This site poses a mixed chemical problem: acidic and basic side chains lie close to nonpolar ones, and any charge a binder buries there needs a partner to make up for lost water. The target is an Actinomycetes protein annotated as a zinc-finger-containing, probably nucleic-acid-binding NTP pyrophosphohydrolase. All structures and binding effects here come from prediction, not measurement.

Target sequence: MSTEPVSRLAAPRVAAGAIIVRESSVLLVRPTYKDHWDIPGGYVEIGESPADACRREIREELGITVRDLRFAAVDWAPDRAGDKLLFLFAAPELDGVDVARLRFPDGELAEARYVRLPDLERYTVPRLVRRIRATVRVIDSGGFPIYLENGE

Starting 68-residue minibinder: GPSKYEEYSELYKQGRLTRKQLRRLAHRARQRLEADPGGEDAEEDAEIQAAAERVLEEHADAPENPAF

The predicted pose of the binder on its target:
């Protein structure tokens, strides 16, 4: 028998990531500690905005500085650890960046690769495939940012 | 005040510190120690590295909590 807990305000963790494109491909990164590929980015830390976190993660993970980000999507994506809110940015300055120029200064990444949109399922999990495809559609159309829930 | 280990362990259990952050703490502390092993901050950097590595080891089987 259970009791109804007091309803409290949501306190989601927040993450920010970059969708970097080259034609019909998106830049994915392979962390040294995961089974699937990811986008550049990570959790927002105390005192920074989602855009600041995205810039910090790009610098830390890929060794490059980006100034201008374009907000493309927000995704309400809770997981087993609780509520979570994701910000996805286009990074036009970095579109088509040559993978050979990337450095991995924090040791978190083993590899980066452009992956064609039709091939994404071979590299990563369904939620991220949906999220990437939806966000690329916004980027390609130049339309308004999109609201997603778990990539949908 | 609390040791670095006590601080990191508590934050990790609360979900306020991630495995990625712990790895980054250890990595940066190691780099600073290698760059200046006799420096004023060497004892603190050694404590940071050891604390972060200890929390990671104690939870070695924990899943990554992926952002995306």
């Amino acid at each position: 028998m259970s009791t109804e807990p007091v309803s409290r305000l949501a306190a989601p963790r927040v993450a920010a990531g970059a969708i970097i494109v080259r034609e019909s491909s998106v830049l994915l990164v392979r962390p040294t500690y995961k089974d699937h590929w990811d986008i550049p980015g990570g959790y927002v830390e105390i005192g920074e905005s989602p855009a600041d976190a995205c810039r910090r993660e790009i610098r830390e993970e890929l060794g490059i500085t980006v100034r201008d980000l374009r907000f493309a999507a927000v995704d309400w994506a809770p997981d087993r650890a609780g509520d979570k809110l994701l910000f996805l940015f286009a990074a036009p300055e970095l579109d088509g960046v040559d993978v050979a120029r990337l450095r991995f200064p924090d040791g978190e990444l083993a590899e980066a690769r452009y992956v064609r949109l039709p091939d994404l399922e071979r590299y990563t999990v369904p939620r991220l495939v949906r999220r990437i495809r939806a966000t690329v559609r916004v980027i390609d159309s130049g339309g308004f940012p999109i609201y997603l829930e778990n990539g949908e | 005040g609390p040791s670095k280990y006590e601080e990191y362990s508590e934050l990790y259990k609360q979900g306020r510190l991630t495995r990625k952050q712990l790895r980054r703490l250890a990595h940066r502390a190691r780099q600073r120690l290698e760059a200046d092993p006799g420096g004023e901050d060497a004892e603190e950097d050694a404590e940071i590295q050891a604390a972060a590595e200890r929390v990671l080891e104690e939870h070695a089987d924990a899943p990554e909590n992926p952002a995306f």

Every swap is made in the binder, on the best design so far, and is judged against that design.

## Design 1

What do Glu64→Lys and Ala67→Ser do in the C-terminal tail?

Prediction: Computed binding goes down sharply. Glu64 originally rests against target Tyr33, and Ala67 against target Gly42 and Tyr43. The variant has no reliable pose, and neither swap can be singled out.

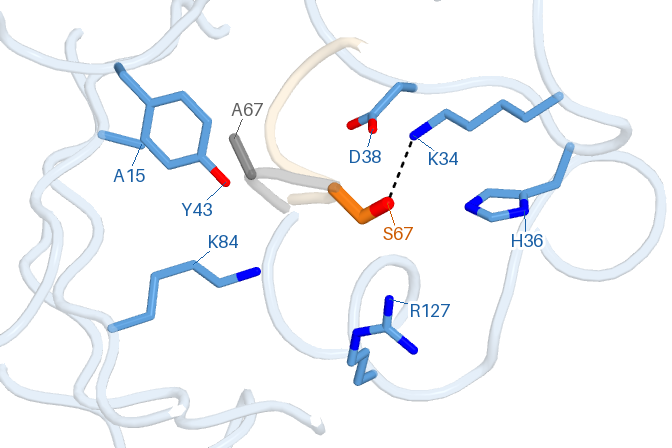
Ala67→Ser near target Tyr43 and Lys84, with the old side chain gray, the new one orange and target residues blue. These views use one predicted model apiece and draw its polar contacts as dashes; a bond that most other predictions lack is treated as absent in the text.

## Design 2

How does Lys20→Ser fare in helix 2?

Prediction: It scores far below the start. Lys20 forms salt bridges with target Glu57 and Glu61 and hydrogen-bonds to the target's Gly41 backbone. Short, neutral serine probably cannot replace this anchor, and the binder's placement becomes uncertain.

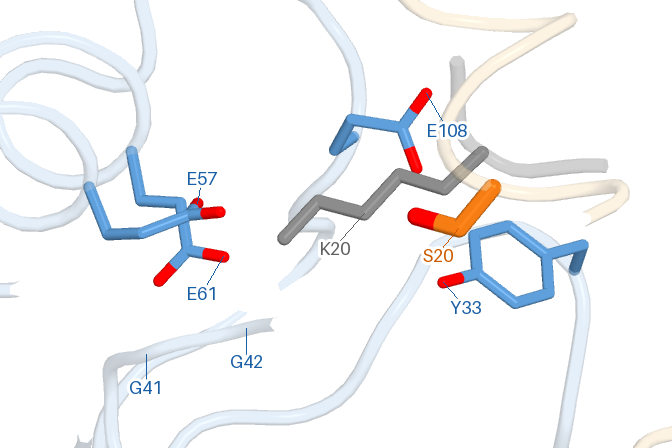
Lys20→Ser with target Gly41, Glu57 and Glu61.

## Design 3

What follows from Phe68→Asp at the C-terminus?

Prediction: The design ranks worse. Phe68 fills a pocket that includes target Ala15, Ile39 and Leu86. Burying a carboxylate there is likely costly, though no dependable pose emerges.

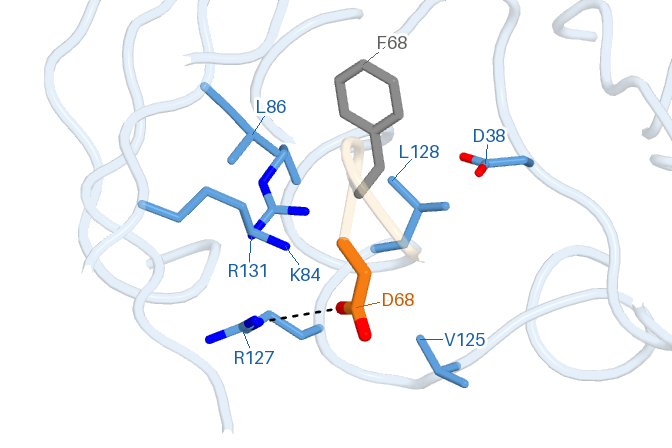
Phe68→Asp with target Asp38, Leu86 and Leu128.

## Design 4

What is the effect of Asn65→Asp in the tail?

Prediction: The swap is predicted to boost binding and is kept. Asn65 offers a backbone hydrogen bond to target Tyr43. Aspartate hydrogen-bonds to and leans on that tyrosine, adding a salt bridge to target Arg13 that apparently outweighs repulsion from target Asp79.

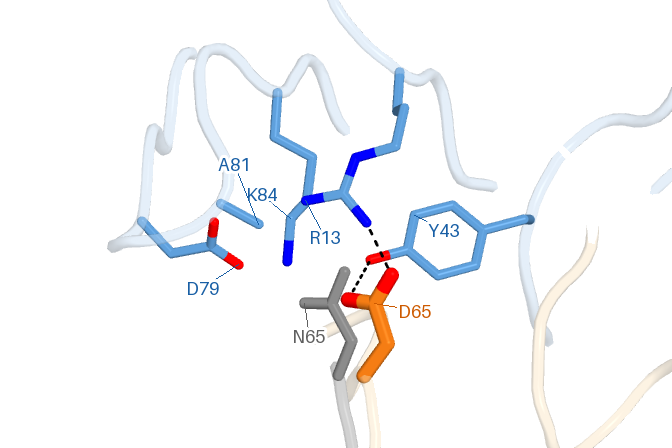
Asn65→Asp with target Arg13, Tyr43 and Asp79.

## Design 5

How do Arg23→Gln and Arg28→Val affect helix 2?

Prediction: The pair comes out far behind. Arg23 pairs with target Glu108, and Arg28 with target Glu60. Neutral replacements cannot form these salt bridges, a plausible cause, but the resulting pose is uncertain.

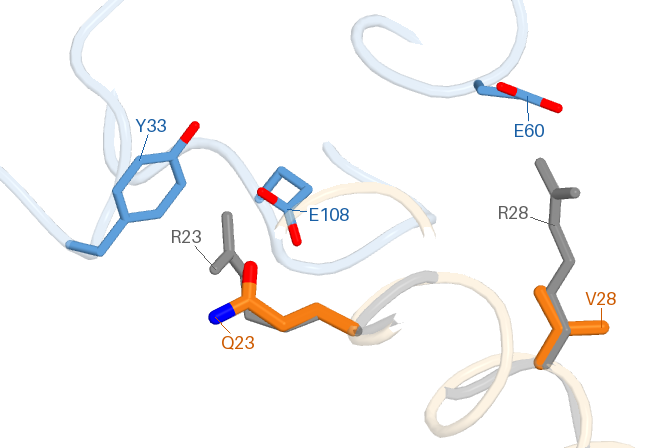
Arg23→Gln and Arg28→Val, laid onto the earlier design's pose, with target Tyr33, Glu60 and Glu108.

## Design 6

What about His27→Val with Arg28→Phe in the same helix?

Prediction: Computed binding goes up, and both swaps carry forward. Phe28 trades a salt bridge with target Glu60 for a broad contact across Glu60, Pro105 and Asp106. Val27 still touches target Asp106, while binder Gln31 takes over histidine's hydrogen bond to the target's Pro105 backbone. Closer packing may explain the pair's gain.

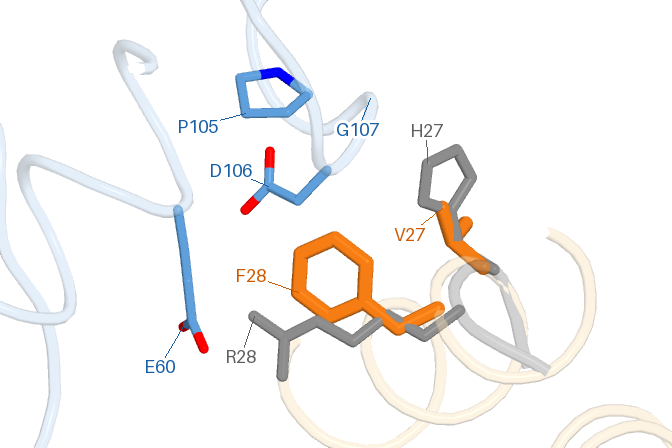
His27→Val and Arg28→Phe with target Glu60, Pro105 and Asp106.

## Design 7

Where do the loop swaps Arg16→Trp and Pro66→Asp lead?

Prediction: The design ranks much worse. Arg16 only grazes the target, and tryptophan makes no lasting contact. Asp66 gains a salt bridge to target Lys34 but loses proline's backbone bond to target Tyr43. Binder Thr18, Lys20 and Gln21 also lose contacts, suggesting that helix 2 shifts.

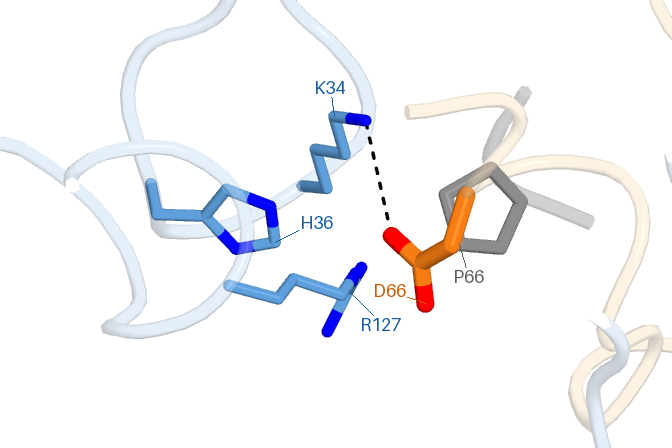
Pro66→Asp with target Lys34, His36 and Arg127.

## Design 8

Does Val55→Ile in helix 3 matter?

Prediction: It scores level with the best design so far and is not kept. Neither side chain steadily touches the target, so an extra carbon presumably changes little.

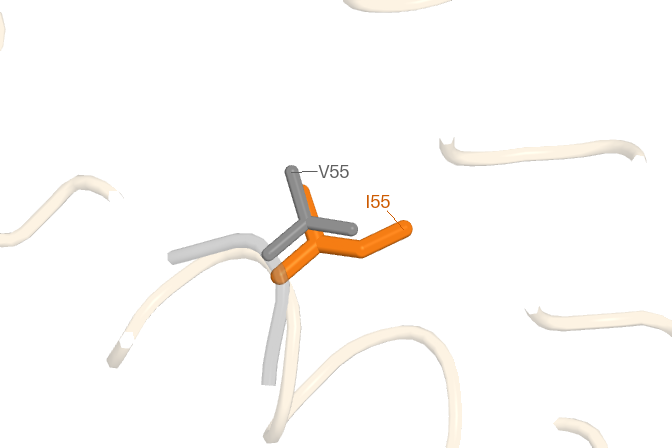
Val55→Ile, with no target residue close enough to draw.

## Design 9

What happens when Leu25→Arg in helix 2 accompanies Pro66→Asp?

Prediction: This design comes out ahead, and both swaps stay. Asp66 now bridges target Lys34 and Arg127, keeping the backbone bond to target Lys84. Arg25 brushes target Glu45, whereas leucine had no steady contact. Charge matching probably helps, though neither swap is tested alone. The contrast with design 7 suggests that the accompanying swap matters.

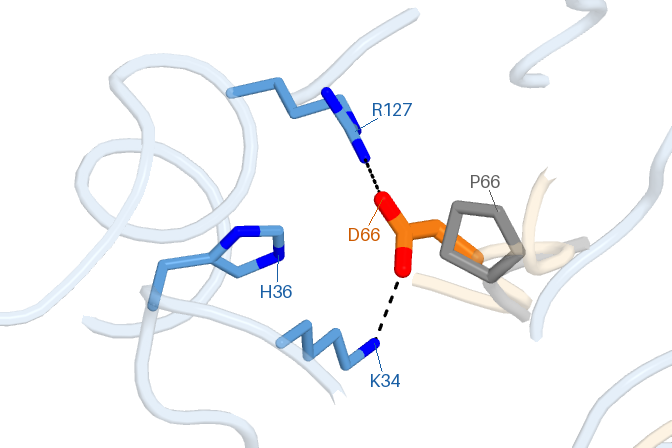
Pro66→Asp with target Lys34, His36 and Arg127.

## Design 10

How do Gln14→Asp in helix 1 and Phe68→Trp fare?

Prediction: Computed binding holds about steady, and neither is adopted. Position 14 stays clear of the target. Tryptophan reaches more of the pocket, including target Leu88 and Leu128, but loses the backbone bond to target Arg131. The larger ring seems tolerated without benefit.

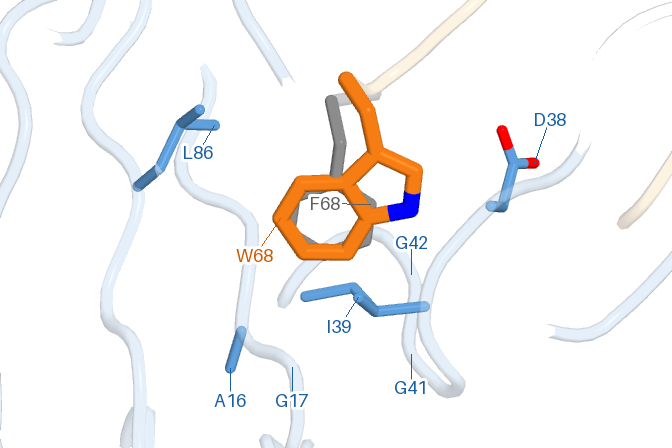
Phe68→Trp with target Asp38, Ile39 and Leu86.

## Design 11

What comes of Gly15→Tyr in a loop with Arg23→His?

Prediction: The pair is predicted to diminish binding greatly. Tyr15 gains contact with target Ala81. His23 hydrogen-bonds to target Glu108 but lacks arginine's salt bridge and its contact with target Tyr33. Either that loss or sacrificing glycine's flexibility could be responsible.

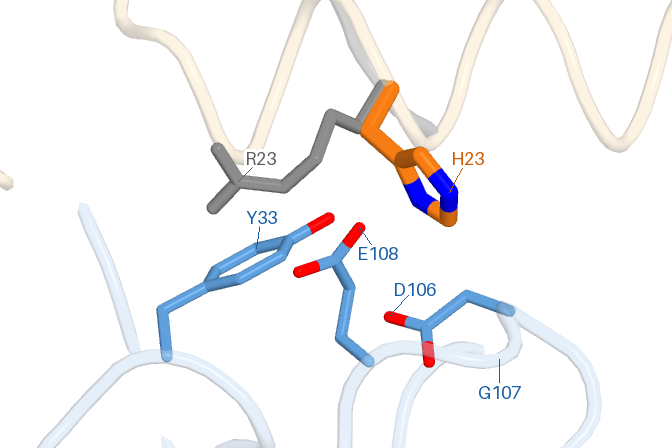
Arg23→His with target Tyr33 and Glu108.

## Design 12

What does Phe28→Asn do by itself?

Prediction: It scores far below the best design so far. Asparagine only skims target Glu60, abandoning the ring's contacts with target Pro105 and Asp106. Binder Val27 and Gln31 lose their contacts too, suggesting that the ring holds this end of the helix in place.

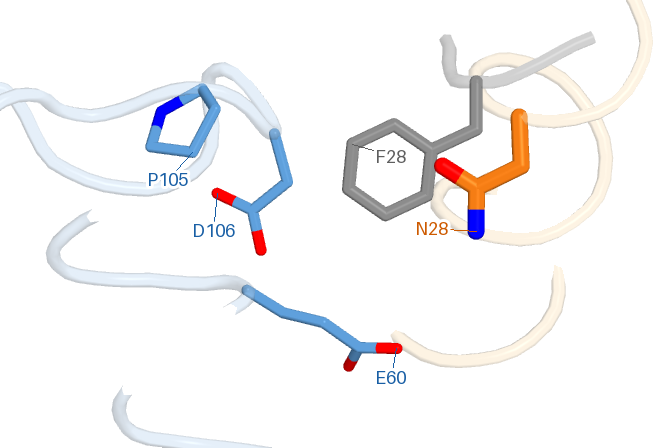
Phe28→Asn with target Glu60, Pro105 and Asp106.

## Design 13

How does the tail respond to Glu64→Gln and Phe68→Leu?

Prediction: The design ranks worse. Gln64 loosens the contact with target Tyr33, and leucine stays in the pocket but no longer reaches target Ala15 and Ala16. Either change may contribute.

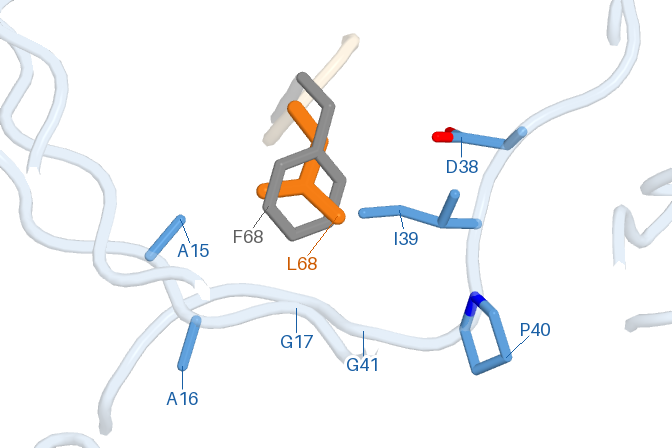
Phe68→Leu with target Ala15, Ala16 and Ile39.

## Design 14

What results from Arg23→Tyr with Phe68→Gln?

Prediction: Computed binding goes down steeply. Tyrosine lacks arginine's charge for target Glu108, and glutamine is a polar substitute for a buried ring. With no trustworthy pose, both explanations remain tentative.

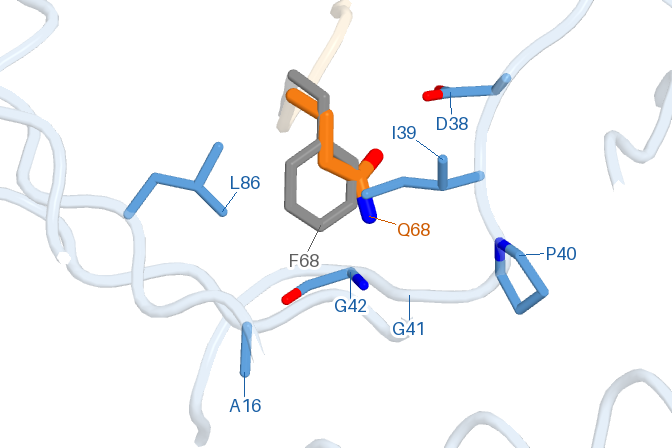
Phe68→Gln with target Asp38, Ile39 and Leu86.

## Design 15

And Arg23→Glu with Phe68→Gln?

Prediction: This pair also comes out far behind, again without a settled pose. Glutamate would be expected to repel target Glu108, but its effect cannot be separated from losing the ring.

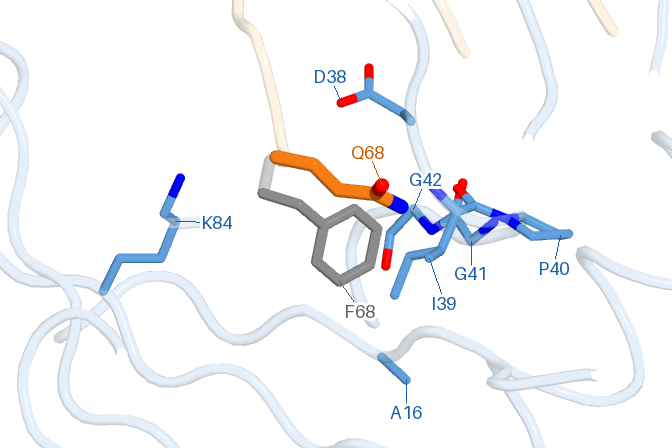
Phe68→Gln with target Asp38, Ile39 and Lys84.

## Design 16

How do Gln14→Ala and Arg23→Gln compare with the best design so far?

Prediction: They score far below it. Gln23 loses the salt bridge to target Glu108 and scarcely reaches target Tyr33. Position 14 makes no steady contact before or after, so losing Arg23 is the likelier cause.

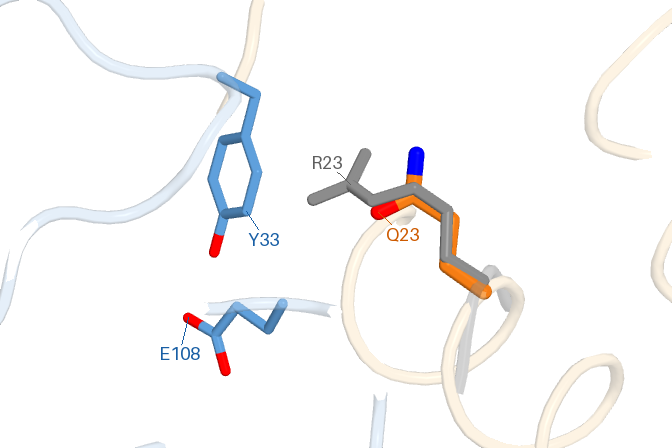
Arg23→Gln with target Tyr33 and Glu108.

## Design 17

What is the effect of Gly15→Asp with Arg24→Tyr in helix 2?

Prediction: The design ranks much worse. Position 15 still just grazes target Arg13. Arg24 forms salt bridges with target Glu57, Glu60, Glu61 and Asp106, whereas tyrosine merely lies against the acidic patch. Lost charge pairing is a likely cause, although the glycine swap may contribute.

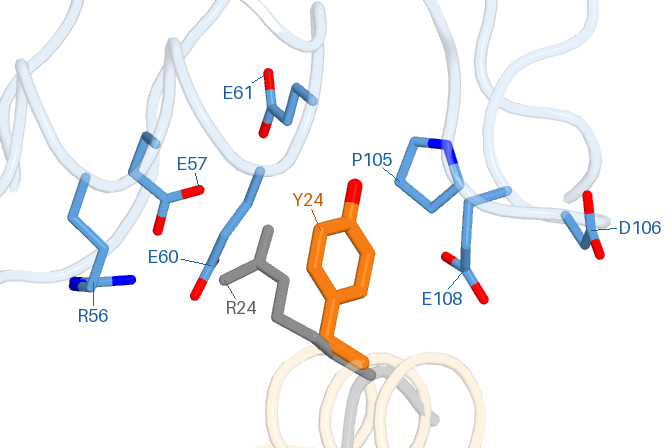
Arg24→Tyr with target Glu57, Glu60, Glu61 and Asp106.

## Design 18

What do Glu64→Pro and Asp65→Leu do to the tail?

Prediction: They are predicted to diminish binding markedly. Position 64 leaves target Tyr33 for a backbone bond to target Arg80. Leu65 settles against target Arg80 and Ala81, giving up aspartate's hydrogen bond to target Tyr43. The rerouted tail apparently fits less well.

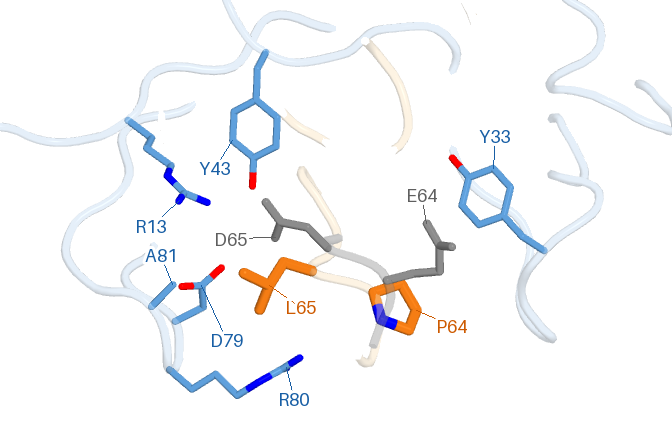
Glu64→Pro and Asp65→Leu with target Tyr33, Tyr43, Arg80 and Ala81.

## What this target wants

Design 9 is the overall best, carrying Leu25→Arg, His27→Val, Arg28→Phe, Asn65→Asp and Pro66→Asp. It ranks far better than the start, with a confidently modelled interface.

Final sequence: GPSKYEEYSELYKQGRLTRKQLRRRAVFARQRLEADPGGEDAEEDAEIQAAAERVLEEHADAPEDDAF

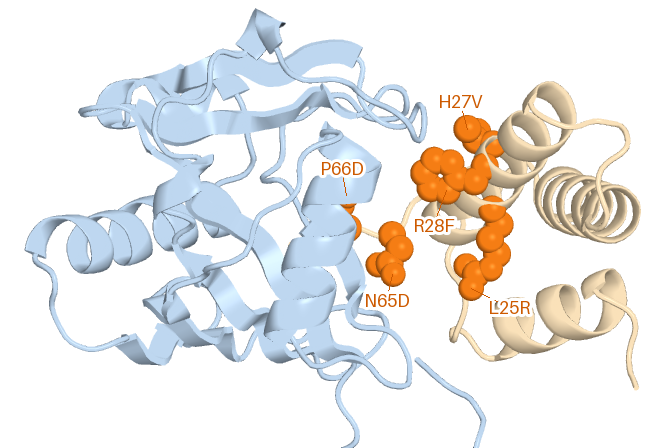
The final complex, with the target pale blue, the binder pale orange and side chains that differ from the start as orange spheres.

On the binder's helix 2, the predictions favor long, positive side chains at 20, 23 and 24, facing the target's acidic cluster. Lys20 has the most direct support, since the arginines are only changed alongside other residues. At 28 they favor a ring spanning target Glu60, Pro105 and Asp106, with Val27 beside it.

In the binder's tail, they favor Asp65 by target Tyr43 and, in combination with Arg25, Asp66 between target Lys34 and Arg127. Position 68 appears best served by an aromatic side chain, with phenylalanine sufficient. Glu64 and Ala67 are worth retaining, though neither is tested alone.

The predictions argue against removing the positive charges at 20, 23 and 24, placing a small polar residue at 28, rerouting the tail, or putting a small polar or charged side chain into the pocket at 68.